# Reviewing an antibody interface against RelE/StbE

The target is the mRNA interferase RelE/StbE from Pasteurellaceae, possibly a single domain of it: MTYSLVLSSTFTKMFKRIDIRQGERILAFLLDNIDGCEDPRAHGKQLKGELRDKWSYRIGDYRVLASIDDGVVTVTATEVDHRKQVYKRR

The starting binder is an antibody Fv, with heavy and light chains each numbered sequentially: VH: EVQLVESGGGLVQPGGSLRLSCAASGFTILYASMHWVRQAPGKGLEWVGLIILLKGVTIYDPKFQDRATISADNSKNTAYLQMNSLRAEDTAVYYCARDTSTGTLYWGQGTLVTVSS VL: DIQMTQSPSSLSASVGDRVTITCRASRDIDNDLNWYQQKPGKAPKVLIYYANRLAEGVPSRFSGSGSGTDYTLTISSLQPEDFATYYCLQMFSLLSTFGQGTKVEIK

## The site

The site is mostly helical, with an adjoining strand that carries target Leu5 and Leu7. Those leucines, Phe15, Ile20 and Leu31 offer hydrophobic surface, while Arg21, Glu24, Arg25 and Asp32 supply charge. The heavy chain covers most of this face, and the light chain meets Ile20 and the two arginines. All structures and binding outcomes here are computed predictions, not measurements.

## The Phe15 patch and Arg21

Predicted affinity after heavy p.Leu54Glu stands far below that of the starting design. This CDR-H2 leucine rests against target Leu7, Thr12 and Phe15. The variant has no reliable pose, so its contacts are unknown, but burying a carboxylate in a largely nonpolar patch is probably costly.

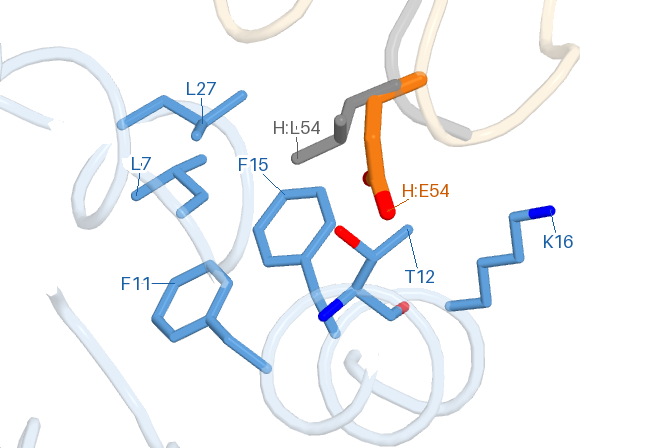
Heavy p.Leu54Glu overlaid on the earlier pose near target Leu7, Thr12 and Phe15, with the old side chain gray, the new one orange and target residues blue. In every panel, a dashed line is a polar contact in that particular model; some don't hold up in repeat predictions, and the text doesn't count them.

Light p.Leu94Tyr, in CDR-L3, is judged favorable for predicted binding and is carried forward. The leucine lies against target Ile20, whereas the tyrosine hydrogen-bonds to Arg21 through its backbone. Heavy Ile59 now covers Ile20, and light Ser96 gains a hydrogen bond to Arg21. The benefit may therefore come from how the loops settle around the new ring.

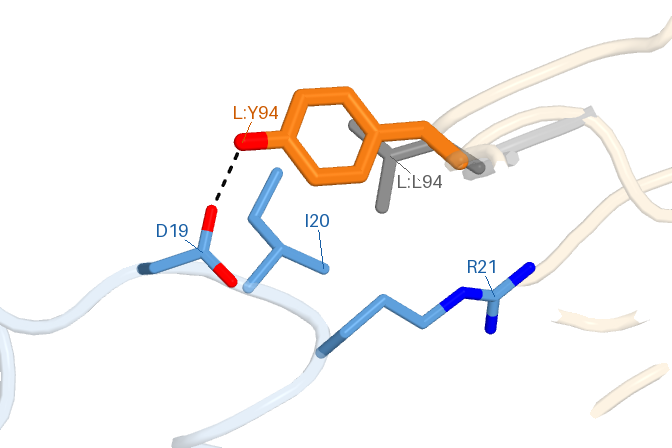
Light p.Leu94Tyr with target Asp19, Ile20 and Arg21.

If you make heavy p.Leu54Phe, predicted binding drops sharply from the best design so far. Both side chains touch target Leu7, Phe11, Thr12 and Phe15. Although heavy Lys55 gains a hydrogen bond to the Phe15 backbone, heavy Tyr31 loses its contact with Val6 and its bond to the Leu7 backbone, and heavy Arg98 leaves Leu31. The larger ring seems to displace neighboring loops, suggesting that shape matters here as well as hydrophobicity.

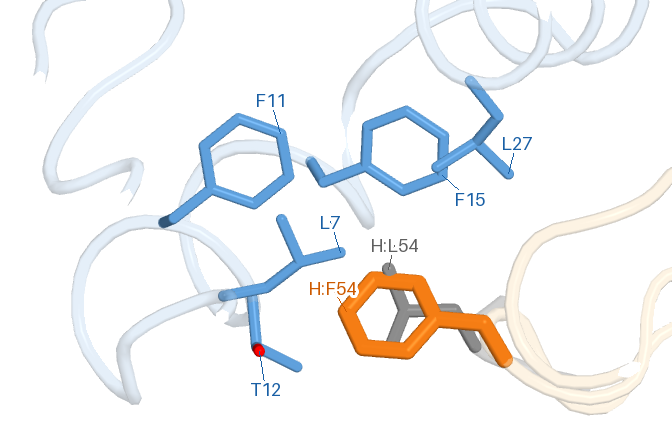
Heavy p.Leu54Phe with target Leu7, Phe11, Thr12 and Phe15.

## The heavy chain at Leu31 and Glu24

For heavy p.Ala32Leu, computed affinity falls far below the best design so far. This CDR-H1 alanine only grazes target Leu27 and Leu31, which might suggest a gap to fill. The model cannot place the variant with confidence, however, and there may be no room for a larger side chain.

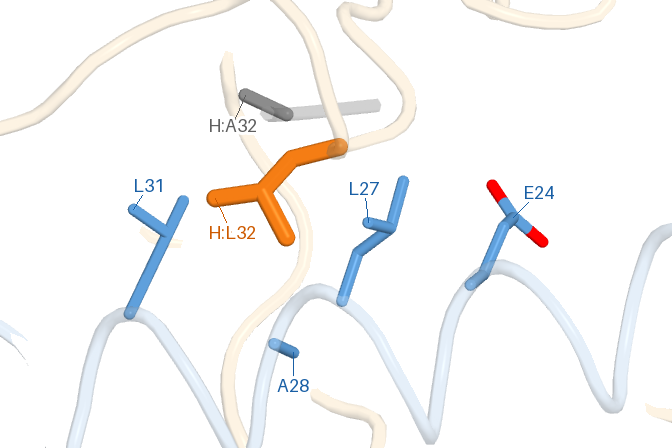
Heavy p.Ala32Leu overlaid on the earlier pose near target Leu27, Ala28 and Leu31.

With heavy p.Asp99Leu, predicted binding gets better, and the substitution joins light p.Leu94Tyr in the best design so far. The CDR-H3 aspartate presses against target Glu24, bringing two negative charges together. Leucine keeps the contact without the charge. Relief of that repulsion is the likely benefit, even though heavy Tyr31 no longer touches Val6.

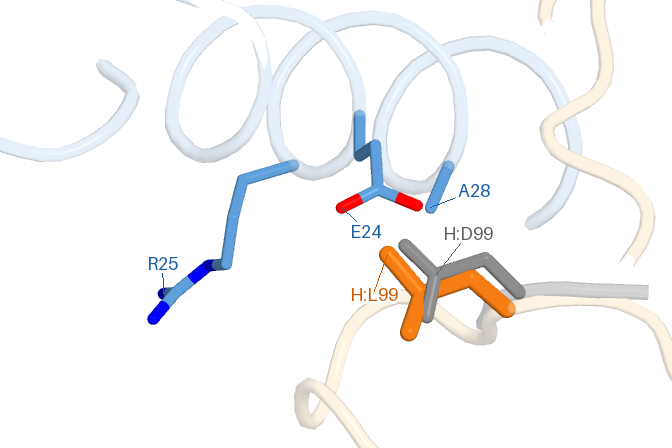
Heavy p.Asp99Leu with target Glu24, Arg25 and Ala28.

## CDR-L3 beside Arg21

In terms of predicted binding, light p.Phe92Tyr is neither a gain nor a loss, and phenylalanine stays. Either ring only brushes target Arg21, so the added hydroxyl apparently has little to engage.

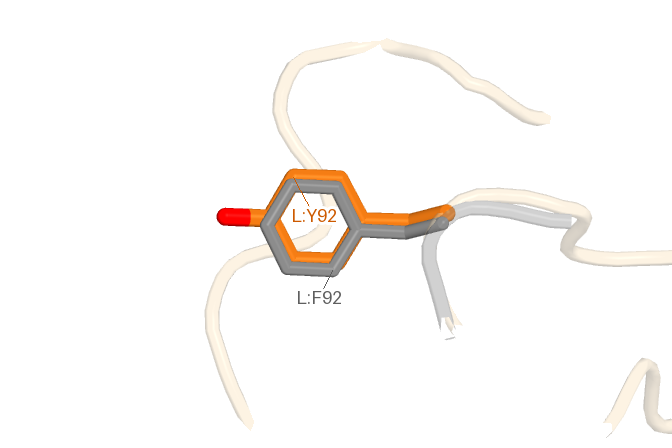
Light p.Phe92Tyr, with no target residue near enough to draw.

Modelled affinity after light p.Leu95Pro stands about level with the best design so far, which keeps its leucine. Leucine makes marginal contact with target Arg21, and proline has no consistent target contact. Arg21 loses its packing with light Met91 and its bonds to the backbones of light Ser93 and Tyr94. In exchange, light Asp32 forms a salt bridge with Arg21, the Met91 backbone bonds to Arg25, and heavy Leu54 reaches Leu27. These changes may roughly cancel.

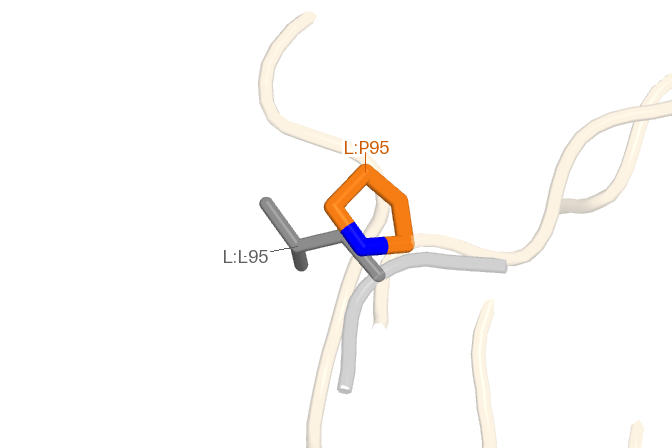
Light p.Leu95Pro, with no target residue within drawing range.

For light p.Met91Asn, the predicted effect on binding is neutral, and methionine is retained. Both residues lie against target Arg21 and hydrogen-bond to it through the backbone. That bond needs no particular side chain, which may explain why a shorter, polar one is tolerated.

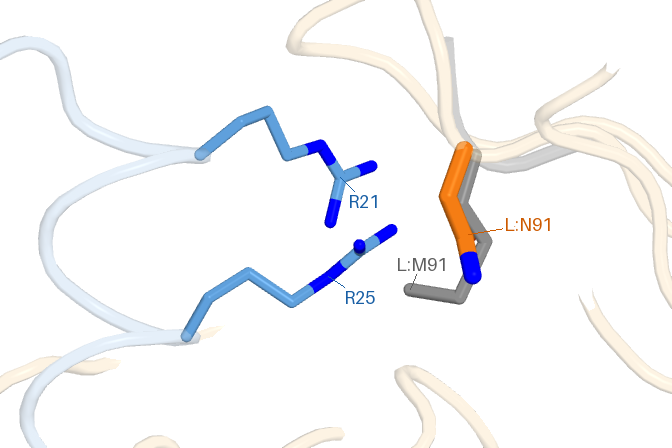
Light p.Met91Asn with target Arg21 and Arg25.

## CDR-H2 and CDR-H1, from Glu24 to the strand

If you make heavy p.Ile52Arg, predicted binding goes down steeply from the best design so far. The CDR-H2 isoleucine sits against target Glu24, but arginine forms no salt bridge there. It instead contacts Phe15 and Leu27 and bonds to the Ile20 backbone. Heavy Leu54 trades Thr12 for Leu27, while heavy Lys55 shifts to Thr12, losing Phe15 and its bond to the Lys16 backbone. A long, charged side chain among hydrophobic residues plausibly unsettles the loop.

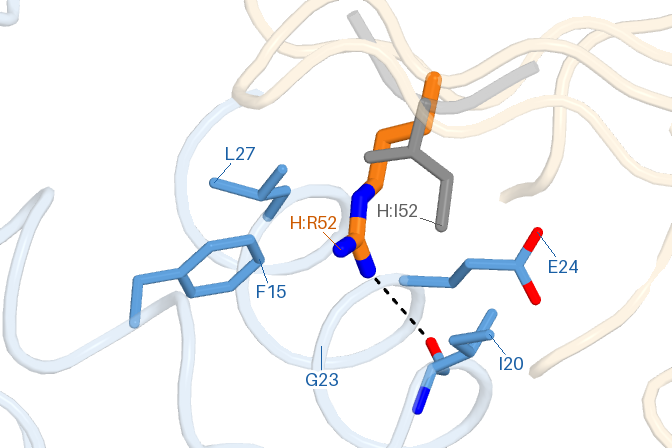
Heavy p.Ile52Arg with target Phe15, Ile20, Glu24 and Leu27.

For the heavy p.Ala32Asp variant, expected affinity falls far short of the best design so far. Aspartate contacts target Leu31 more fully than alanine does, but heavy Arg98 loses its own contact there. Charge beside a leucine is probably unfavorable, and together with the earlier leucine substitution, this points to a position with little spare room.

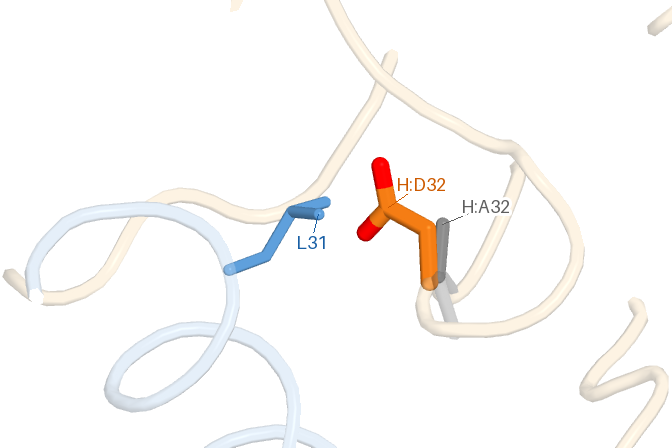
Heavy p.Ala32Asp with target Leu31.

When it comes to heavy p.Tyr31Glu, predicted binding gets worse than in the best design so far. This CDR-H1 tyrosine spans target Leu5, Leu7 and Leu31. Glutamate keeps the last two, loses Leu5 and approaches the like charge of Asp35. Poorer hydrophobic cover and repulsion may both contribute.

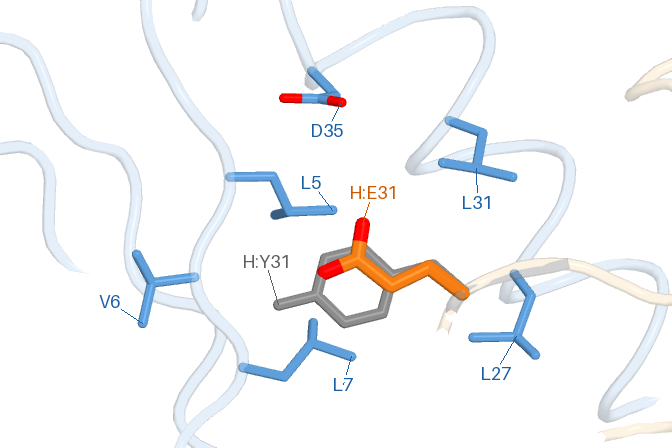
Heavy p.Tyr31Glu with target Leu5, Leu7, Leu31 and Asp35.

In terms of modelled binding, heavy p.Ser33Lys is a large step backward from the best design so far. The CDR-H1 serine touches and hydrogen-bonds to target Glu24. Lysine makes a salt bridge there, but heavy His35 loses its bond to Glu24, heavy Leu54 moves from Thr12 to Leu27, and heavy Lys55 releases the Lys16 backbone. New bonds from heavy Thr28 to Asp35 do not compensate. Lysine seems too long for this compact polar arrangement.

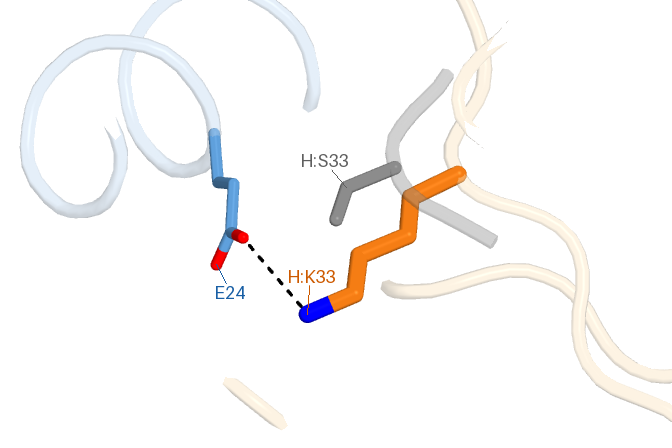
Heavy p.Ser33Lys with target Glu24.

## Around Arg21, Ile20 and the strand

Predicted affinity after light p.Phe92Val is about level with the best design so far, so phenylalanine again stays. Valine skims target Arg21 just as the ring does, suggesting that this side chain contributes little to the interface.

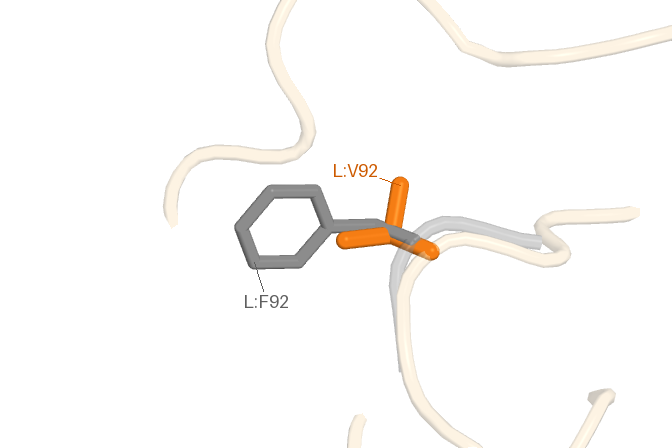
Light p.Phe92Val, with no target residue close enough to show.

Heavy p.Ile59Met comes out neutral for predicted binding and is not carried forward. At this CDR-H2 position, both residues cover target Ile20, and one medium-sized hydrophobic side chain appears to serve as well as the other.

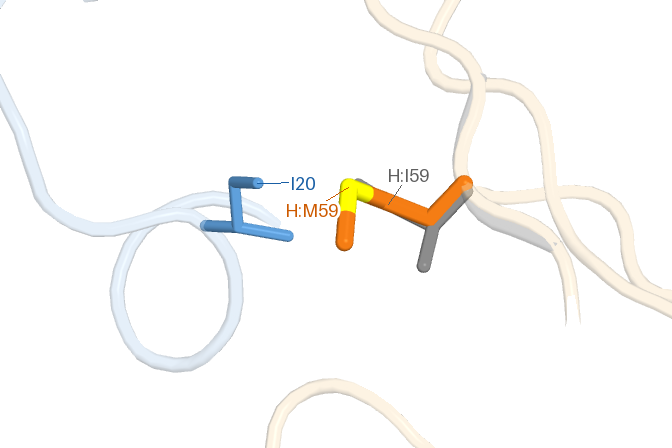
Heavy p.Ile59Met with target Ile20.

If you make heavy p.Tyr31Arg, computed binding goes down relative to the best design so far. Arginine keeps tyrosine's contacts with target Leu5, Leu7 and Leu31, and adds a hydrogen bond to the Leu5 backbone and a salt bridge with Asp35. The contacts alone do not explain the decline. Since both charges fare worse here, the leucines probably suit a broad, uncharged ring better.

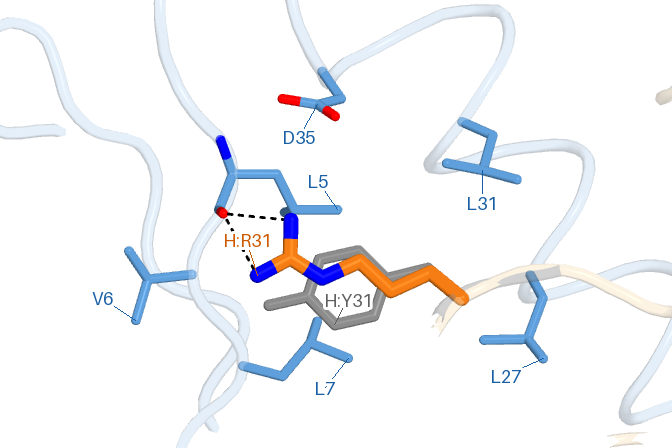
Heavy p.Tyr31Arg with target Leu5, Leu7, Leu31 and Asp35.

## The whole interface

The best design overall carries light p.Leu94Tyr and heavy p.Asp99Leu. It has a confidently modelled interface and is predicted to bind far better than the start.

Its sequence is: VH: EVQLVESGGGLVQPGGSLRLSCAASGFTILYASMHWVRQAPGKGLEWVGLIILLKGVTIYDPKFQDRATISADNSKNTAYLQMNSLRAEDTAVYYCARLTSTGTLYWGQGTLVTVSS VL: DIQMTQSPSSLSASVGDRVTITCRASRDIDNDLNWYQQKPGKAPKVLIYYANRLAEGVPSRFSGSGSGTDYTLTISSLQPEDFATYYCLQMFSYLSTFGQGTKVEIK

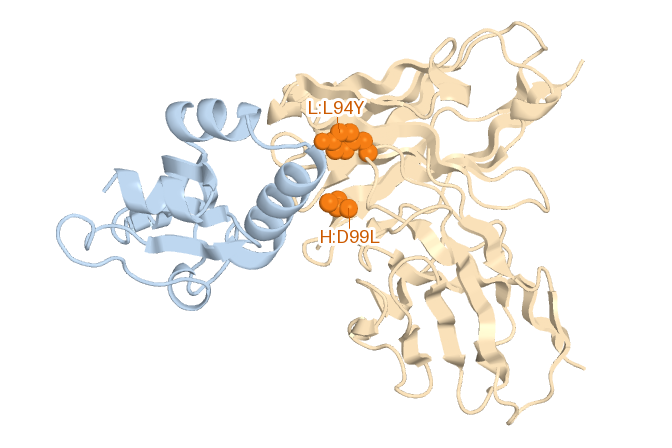
The final complex, with the target pale blue, the binder pale orange and side chains that differ from the start as orange spheres.

The predictions favor well-fitted, uncharged cover for the target's hydrophobic surface: an aromatic ring at heavy 31 over Leu5, Leu7 and Leu31, leucine at heavy 54 against Thr12 and Phe15, and isoleucine or methionine at heavy 59 on Ile20. Around target Glu24, they favor hydrogen bonds from heavy Ser33 and His35, flanked by aliphatic residues at heavy 52 and 99.

Heavy Lys55 bonds to the Lys16 and Ile18 backbones, and heavy Arg98 and Ser101 hold target Asp32, though none of the three is tested by substitution. Target Arg21 is met largely by the CDR-L3 backbone and light Ser96. Tyrosine is favored at light 94, while light 91, 92 and 95 tolerate the substitutions tried.

The predictions argue against an acid at heavy 99 beside Glu24, charge at heavy 31, 32, 52 or 54, and extra bulk at heavy 32, 33 or 54. A new salt bridge is not enough to favor a substitution when its side chain fits the surroundings poorly.